Student: The target is a RelE family toxin, from a toxin-antitoxin system in Lactobacillaceae.

Target sequence: MKATGQYVRSLKRLKKKHYPVELIEDCLRAILNKDHDTLIKIHDHPLVGQWRGYREFHPARIGKASSQLDKWVVVYQIDSDELVLILIETGNHNVLK

Starting nanobody, numbered sequentially: QVQLQESGGGLEQAGDSLRLSCAASGLASIVLGLGWFRQAPGKEREFVAYISFVLGETYYTNSVKGRFTISRDNAKNTVYLQMNSLKPEDTAVYYCARPRRASSGPSAGGIDYWGQGTQVTVSS

A model of the two together, with the target as the first chain:
Amino acid sequence: MKATGQYVRSLKRLKKKHYPVELIEDCLRAILNKDHDTLIKIHDHPLVGQWRGYREFHPARIGKASSQLDKWVVVYQIDSDELVLILIETGNHNVLK
Amino acid sequence: QVQLQESGGGLEQAGDSLRLSCAASGLASIVLGLGWFRQAPGKEREFVAYISFVLGETYYTNSVKGRFTISRDNAKNTVYLQMNSLKPEDTAVYYCARPRRASSGPSAGGIDYWGQGTQVTVSS
């Protein structure tokens, strides 16, 4: 498993803002275990356009956490049996378009 | 298939230090974190330490805080347990483990893979 510098920097910011960042790991385990009910719940799906080949999910949806965090997404990729954590977004999706 | 290989166990005197290693391998395995458990004779396996690769966070059972440090090789699925200020009560077989789900404590979920174990013996 690898992580980009953008992921690591964003993760640090979210920890300081008291986001429930532990949900990221719970979602990734569901992805790796192919837990279909959970994958639907977190809206794990492929991205398009310039982000073709990447996927995203909504960590807050794995539990009954507040919908106020619904703009929080994690972008990732699985490439040649490697998981790469790409970035975290919390409201401004101009990067994702 | 995930395979976990521990190394570094041995016989030490109280107050000494020891470093354990765990390497994770497997053809289709992705590792999100690794932990250490230990089992003393006649007791159940107990949580010692965990490192999350996703969160970059470490967790320890209370009896080892300040004495043991879990760390990761940034480029590999390898973790280390640095054990300082060893006590006879640390005598156990130490197992590397991959938890089924993230744990912020002594294991809320099951363990899906265990290593073979490495013996640590601390004499007074």

Tutor: All structures and binding effects here come from computation, not from measurement.

Student: What does L32A/R100K do?

Tutor: Predicted affinity falls sharply. The binder's Leu32, in CDR1, lies against the target's helical Glu25, Leu28, Arg29 and Leu32, while Arg100 in CDR3 only grazes target Arg29 and Asn33. The mutant has no reliable pose to inspect, though losing leucine's bulk is the likelier cause.

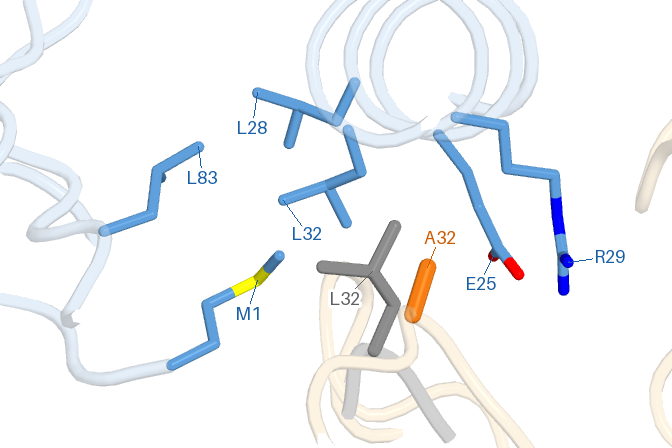
L32A near target Glu25, Leu28, Arg29 and Leu32, with the old side chain gray, the new one orange and target residues blue. Throughout, dashed lines are the polar contacts of just the one model drawn; the text counts only contacts that most of the models share.

Student: How about G56V/P99A?

Tutor: It gives a predicted gain and becomes the parent. In CDR2, Gly56 has no steady partner, but valine reaches the target's Leu11. In CDR3, Ala99 keeps proline's backbone hydrogen bond to target Arg29. The added hydrophobic contact plausibly helps, although the swaps come together.

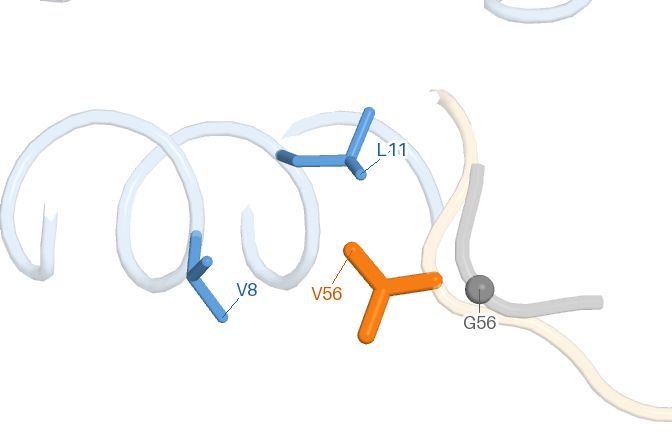
G56V beside target Val8 and Leu11.

Student: And L32Q/L55M?

Tutor: A large predicted loss. Polar Gln32 only brushes target Glu25 and Arg29. In CDR2, Leu55 touches target Val21 and Glu22 and hydrogen-bonds through its backbone to Lys15; methionine keeps only Val21. The pose shifts, and the binder's Ile30 leaves target Ile78, Glu82 and Leu83.

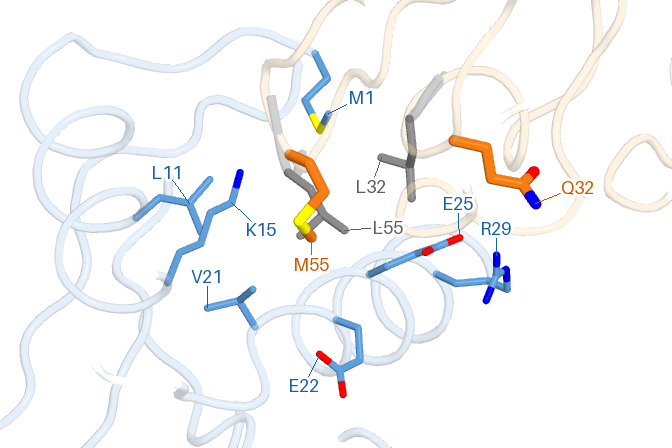
L32Q/L55M with target Lys15, Val21, Glu22, Glu25 and Arg29.

Student: What happens with A28G/G105A?

Tutor: Predicted affinity rises, so both swaps join the parent. Ala28 in CDR1 skims target Ser80, whereas glycine has no steady contact, and neither residue at 105 in CDR3 has one. The binder's Ala102 also stops nestling against target Glu25. Contacts don't explain this gain; altered loop flexibility might.

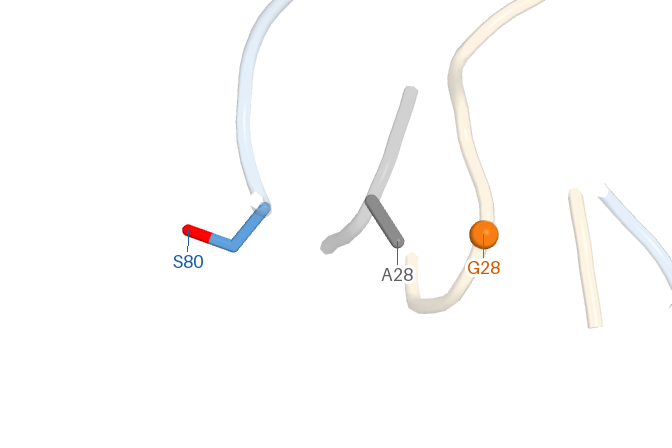
A28G near target Ser80.

Student: What about R100Y/R101W?

Tutor: Predicted affinity falls. Tyr100 keeps the backbone bond to target Arg29, but Trp101 gives up arginine's salt bridge to target Asp26 and only grazes Arg29. The binder's Val56 also loses target Leu11, and its Ala102 loses a backbone bond to Glu25. A neutral ring cannot replace the charge pair, which may contribute.

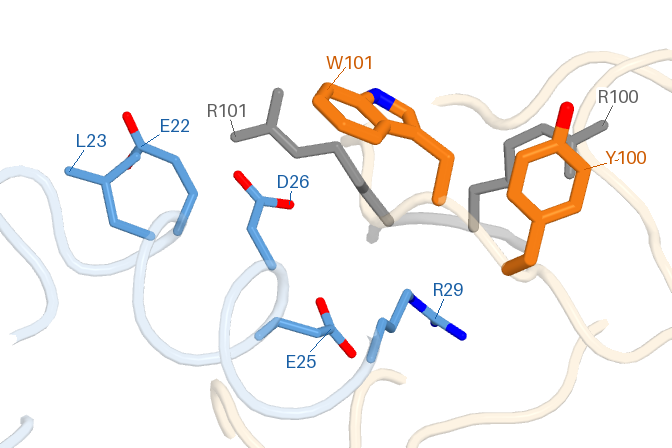
R100Y/R101W with target Glu22, Glu25, Asp26 and Arg29.

Student: How does R100S/A102D fare?

Tutor: The result is a predicted loss. Ser100 drops the backbone bond to target Arg29, and Asp102 bonds to target Asn33 instead of Glu25. The binder's Arg101 trades its Asp26 salt bridge for target Leu32 and Asn33. Perhaps the acidic Glu25 and Asp26 repel the new aspartate, displacing the loop.

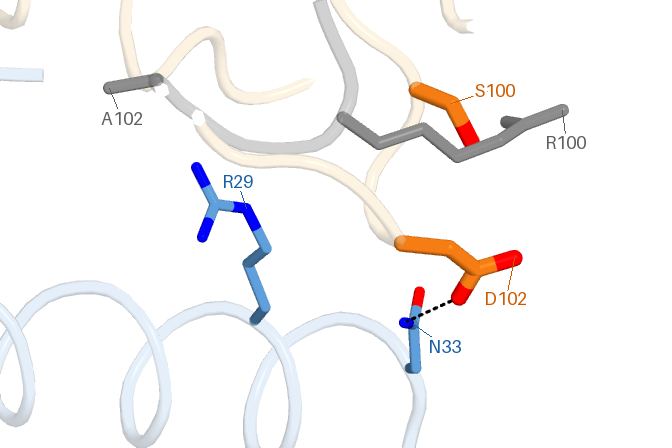
R100S/A102D near target Arg29 and Asn33, with the old binder laid onto the new pose.

Student: What comes of L32P/S52G?

Tutor: Predicted affinity drops. Pro32 touches target Glu25 in place of Leu28, Arg29 and Leu32, and the binder's Ile30 loses target Leu32, Asp81 and Glu82. In CDR2, glycine lacks the hydroxyl with which Ser52 bonds to target Glu25. Either the lost packing or the lost bond could be responsible.

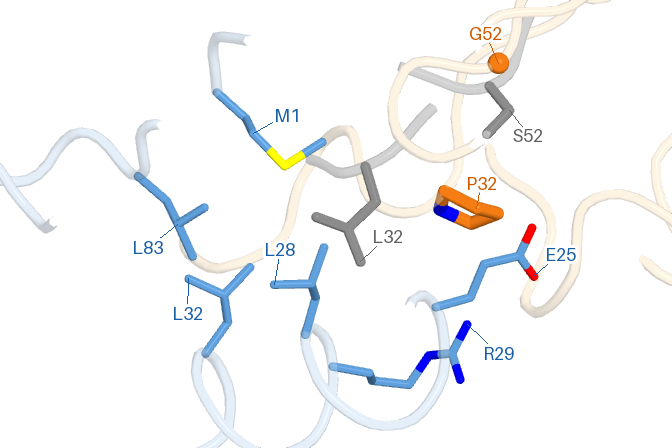
L32P/S52G with target Glu25, Leu28, Arg29 and Leu32.

Student: And V31W/L55D?

Tutor: Predicted affinity falls steeply. Trp31 in CDR1 grazes target Met1, just as valine does. Asp55 retains target Lys15 and Val21 but loses Glu22, whose negative charge may repel it. The binder's Phe53 and Val56 also come away from target Met1 and Leu11, respectively.

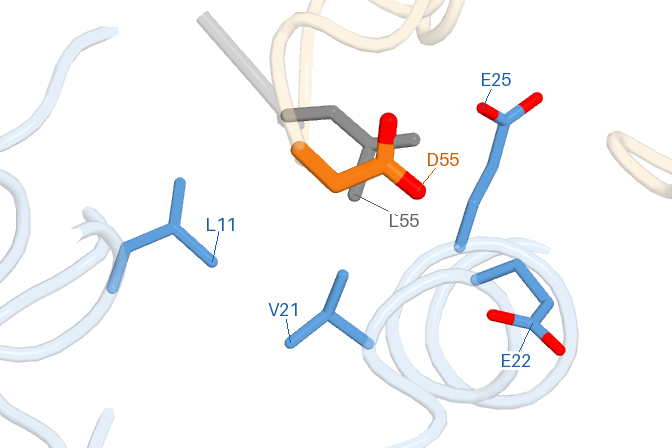
L55D with target Leu11, Val21, Glu22 and Glu25.

Student: What does F53L/A105G do?

Tutor: It brings a large predicted loss. Leu53 in CDR2 still rests against target Met1, as phenylalanine does, and the restored Gly105 has no steady partner. The binder's Leu32 and Ala102 gain contact with target Glu25, though Ala102 loses its backbone bond there. These modest changes don't account for so big a drop.

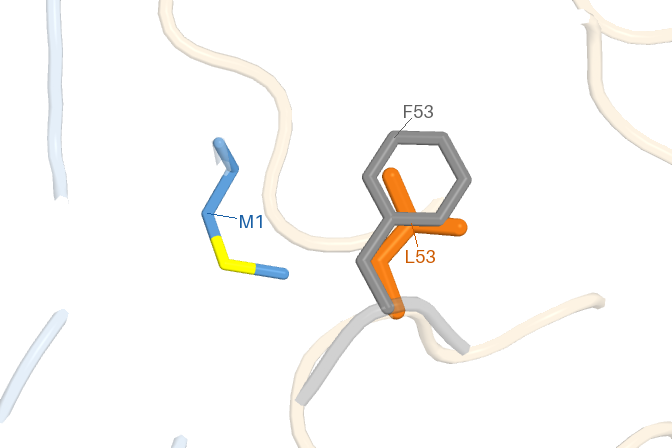
F53L beside target Met1.

Student: How about V54T/V56I?

Tutor: That is a predicted loss. Val54 in CDR2 sits against target Ile24, Glu25 and Leu28, with a backbone bond to Tyr7. Threonine keeps Tyr7 and Leu28, bonds to Glu25 and reaches Met1 and Leu85, but loses Ile24. Ile56 adds target Val8 to Leu11. Despite the new contacts, a hydroxyl may be costly in such hydrophobic surroundings, or isoleucine may fit less well.

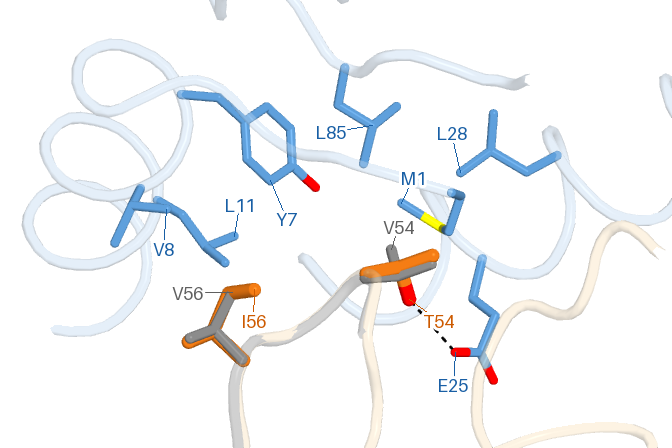
V54T/V56I with target Met1, Tyr7, Val8, Leu11, Glu25, Leu28 and Leu85.

Student: What happens with F53L/V56G?

Tutor: Predicted affinity drops a long way. Leu53 now only skims target Met1, and returning to Gly56 removes the contact with target Leu11. Both F53L mutants fare badly, suggesting that the aromatic ring matters, but each also undoes a swap from an earlier gain.

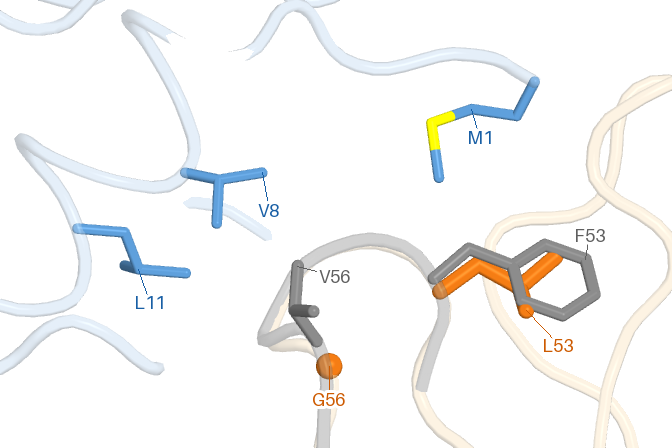
F53L/V56G with target Met1, Val8 and Leu11.

Student: And S52G/L55H?

Tutor: A heavy predicted loss. Gly52 again forfeits the bond to target Glu25, and the binder's Arg101 loses its salt bridge to Asp26. His55 keeps leucine's partners and adds target Glu25, so touching the same residues seems insufficient; a flat, polar ring may suit this spot poorly.

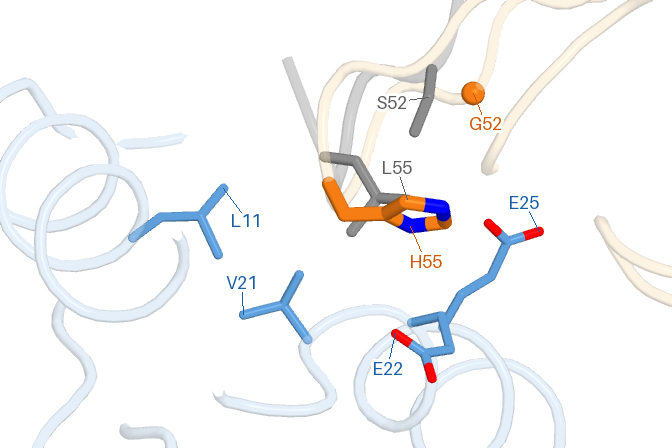
S52G/L55H with target Leu11, Val21, Glu22 and Glu25.

Student: What about L55N/R100W?

Tutor: Predicted affinity falls markedly. Asn55 keeps target Lys15 and Val21 but loses Glu22, while Trp100 preserves the backbone bond to target Arg29. The binder's Leu32 and Ala102 gain contact with target Glu25. Asparagine is neutral, so charge repulsion cannot be the general problem at 55; losing leucine's nonpolar shape is a better guess.

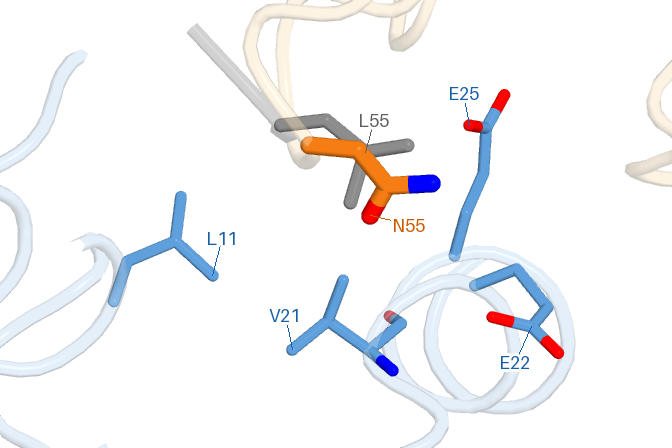
L55N with target Leu11, Val21, Glu22 and Glu25.

Student: How does S52W/A102S fare?

Tutor: Predicted affinity declines. Trp52 only brushes target Glu25, losing serine's hydrogen bond. Ser102 touches and bonds to that glutamate, where alanine bonds through its backbone. This apparently fails to compensate, perhaps because position 52 needs a small hydrogen-bond donor.

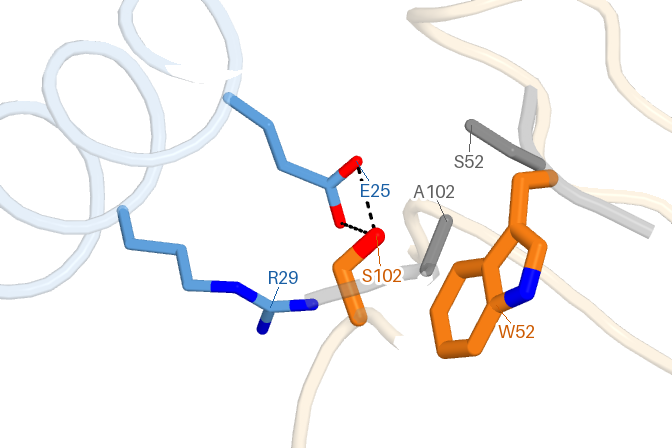
S52W/A102S with target Glu25 and Arg29.

Student: What comes of L32N/L55F?

Tutor: The predicted loss is large. Asn32 bonds to target Glu25 but abandons Leu28, Arg29 and Leu32. Phe55 touches target Val21, Glu22 and Glu25 but loses the Lys15 backbone bond. The pose shifts: the binder's Val54 and Val56 reach target Met1 and Val8, while its Ile30 leaves Asp81, Glu82 and Leu83. As with methionine, hydrophobicity alone may not be enough at 55.

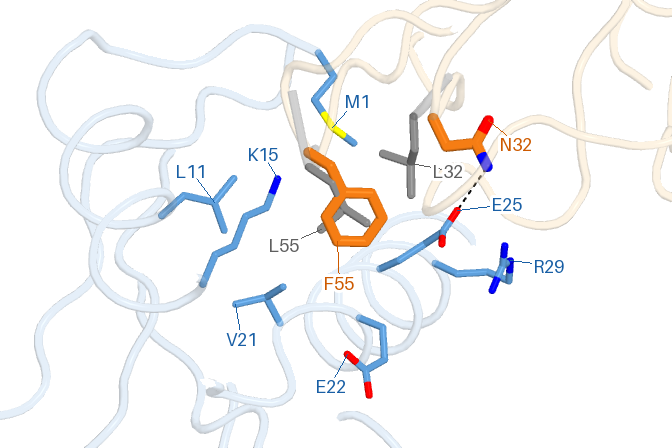
L32N/L55F with target Lys15, Val21, Glu22, Glu25 and Arg29.

Student: And R98W/R100D?

Tutor: Predicted affinity goes down. Trp98 in CDR3 removes a positive charge close to target Arg29 but makes no steady contact. Asp100 moves its backbone bond from target Arg29 to Asn33. The binder's Arg101 loses its Asp26 salt bridge and Ala102 its Glu25 bond, which probably outweighs any relief from repulsion.

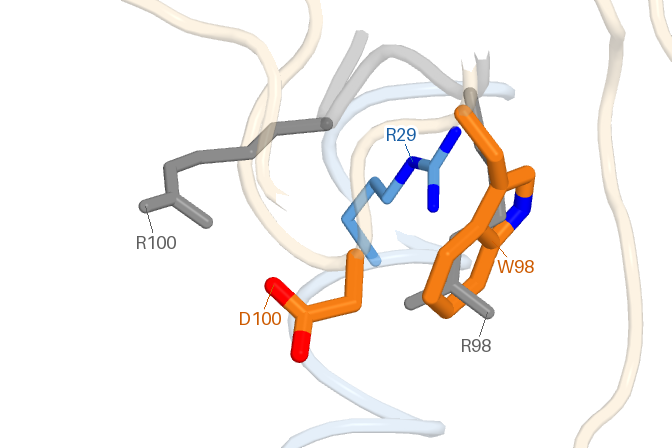
R98W/R100D near target Arg29, with the old binder laid onto the new pose.

Student: Which design comes out best?

Tutor: The parent carrying A28G/G56V/P99A/G105A, with a large predicted gain over the start and a confidently modelled interface.

Its sequence: QVQLQESGGGLEQAGDSLRLSCAASGLGSIVLGLGWFRQAPGKEREFVAYISFVLVETYYTNSVKGRFTISRDNAKNTVYLQMNSLKPEDTAVYYCARARRASSAPSAGGIDYWGQGTQVTVSS

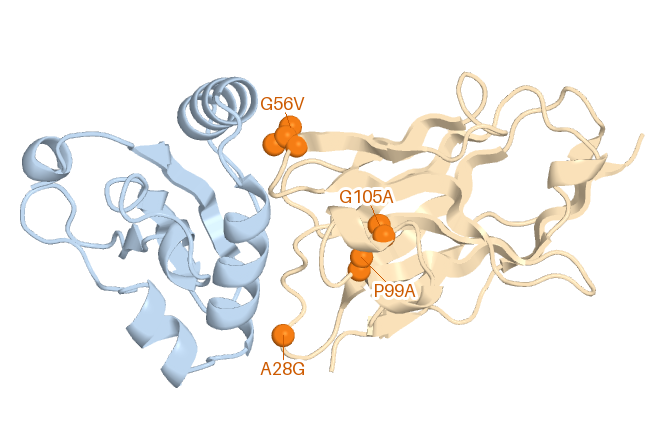
The final complex, with the target pale blue, the binder pale orange and side chains that differ from the start as orange spheres.

Student: So what does this target want from a binder?

Tutor: The predictions favor well-fitted hydrophobic side chains, though paired swaps leave individual credit uncertain. In CDR1, that means Leu32 against target Leu28, Arg29 and Leu32, with Ile30 reaching toward target Leu83. In CDR2, it means aromatic Phe53 on target Met1, Val54 on Ile24 and Leu28, Leu55 on Val21 and Glu22, and Val56 on Leu11.

Around these, the favored design pairs its Ser52 hydroxyl with target Glu25, its acidic Glu57 with Lys15 and its basic Arg101 with Asp26. Its CDR3 backbone bonds to target Glu25 and Arg29, and framework Arg72 bonds to the backbone of target Met1. The predictions argue against replacing the binder's Leu32, Phe53 or Leu55, removing the hydroxyl at 52, or putting aspartate or bulky aromatics into the contacting stretch of CDR3, even where new contacts appear.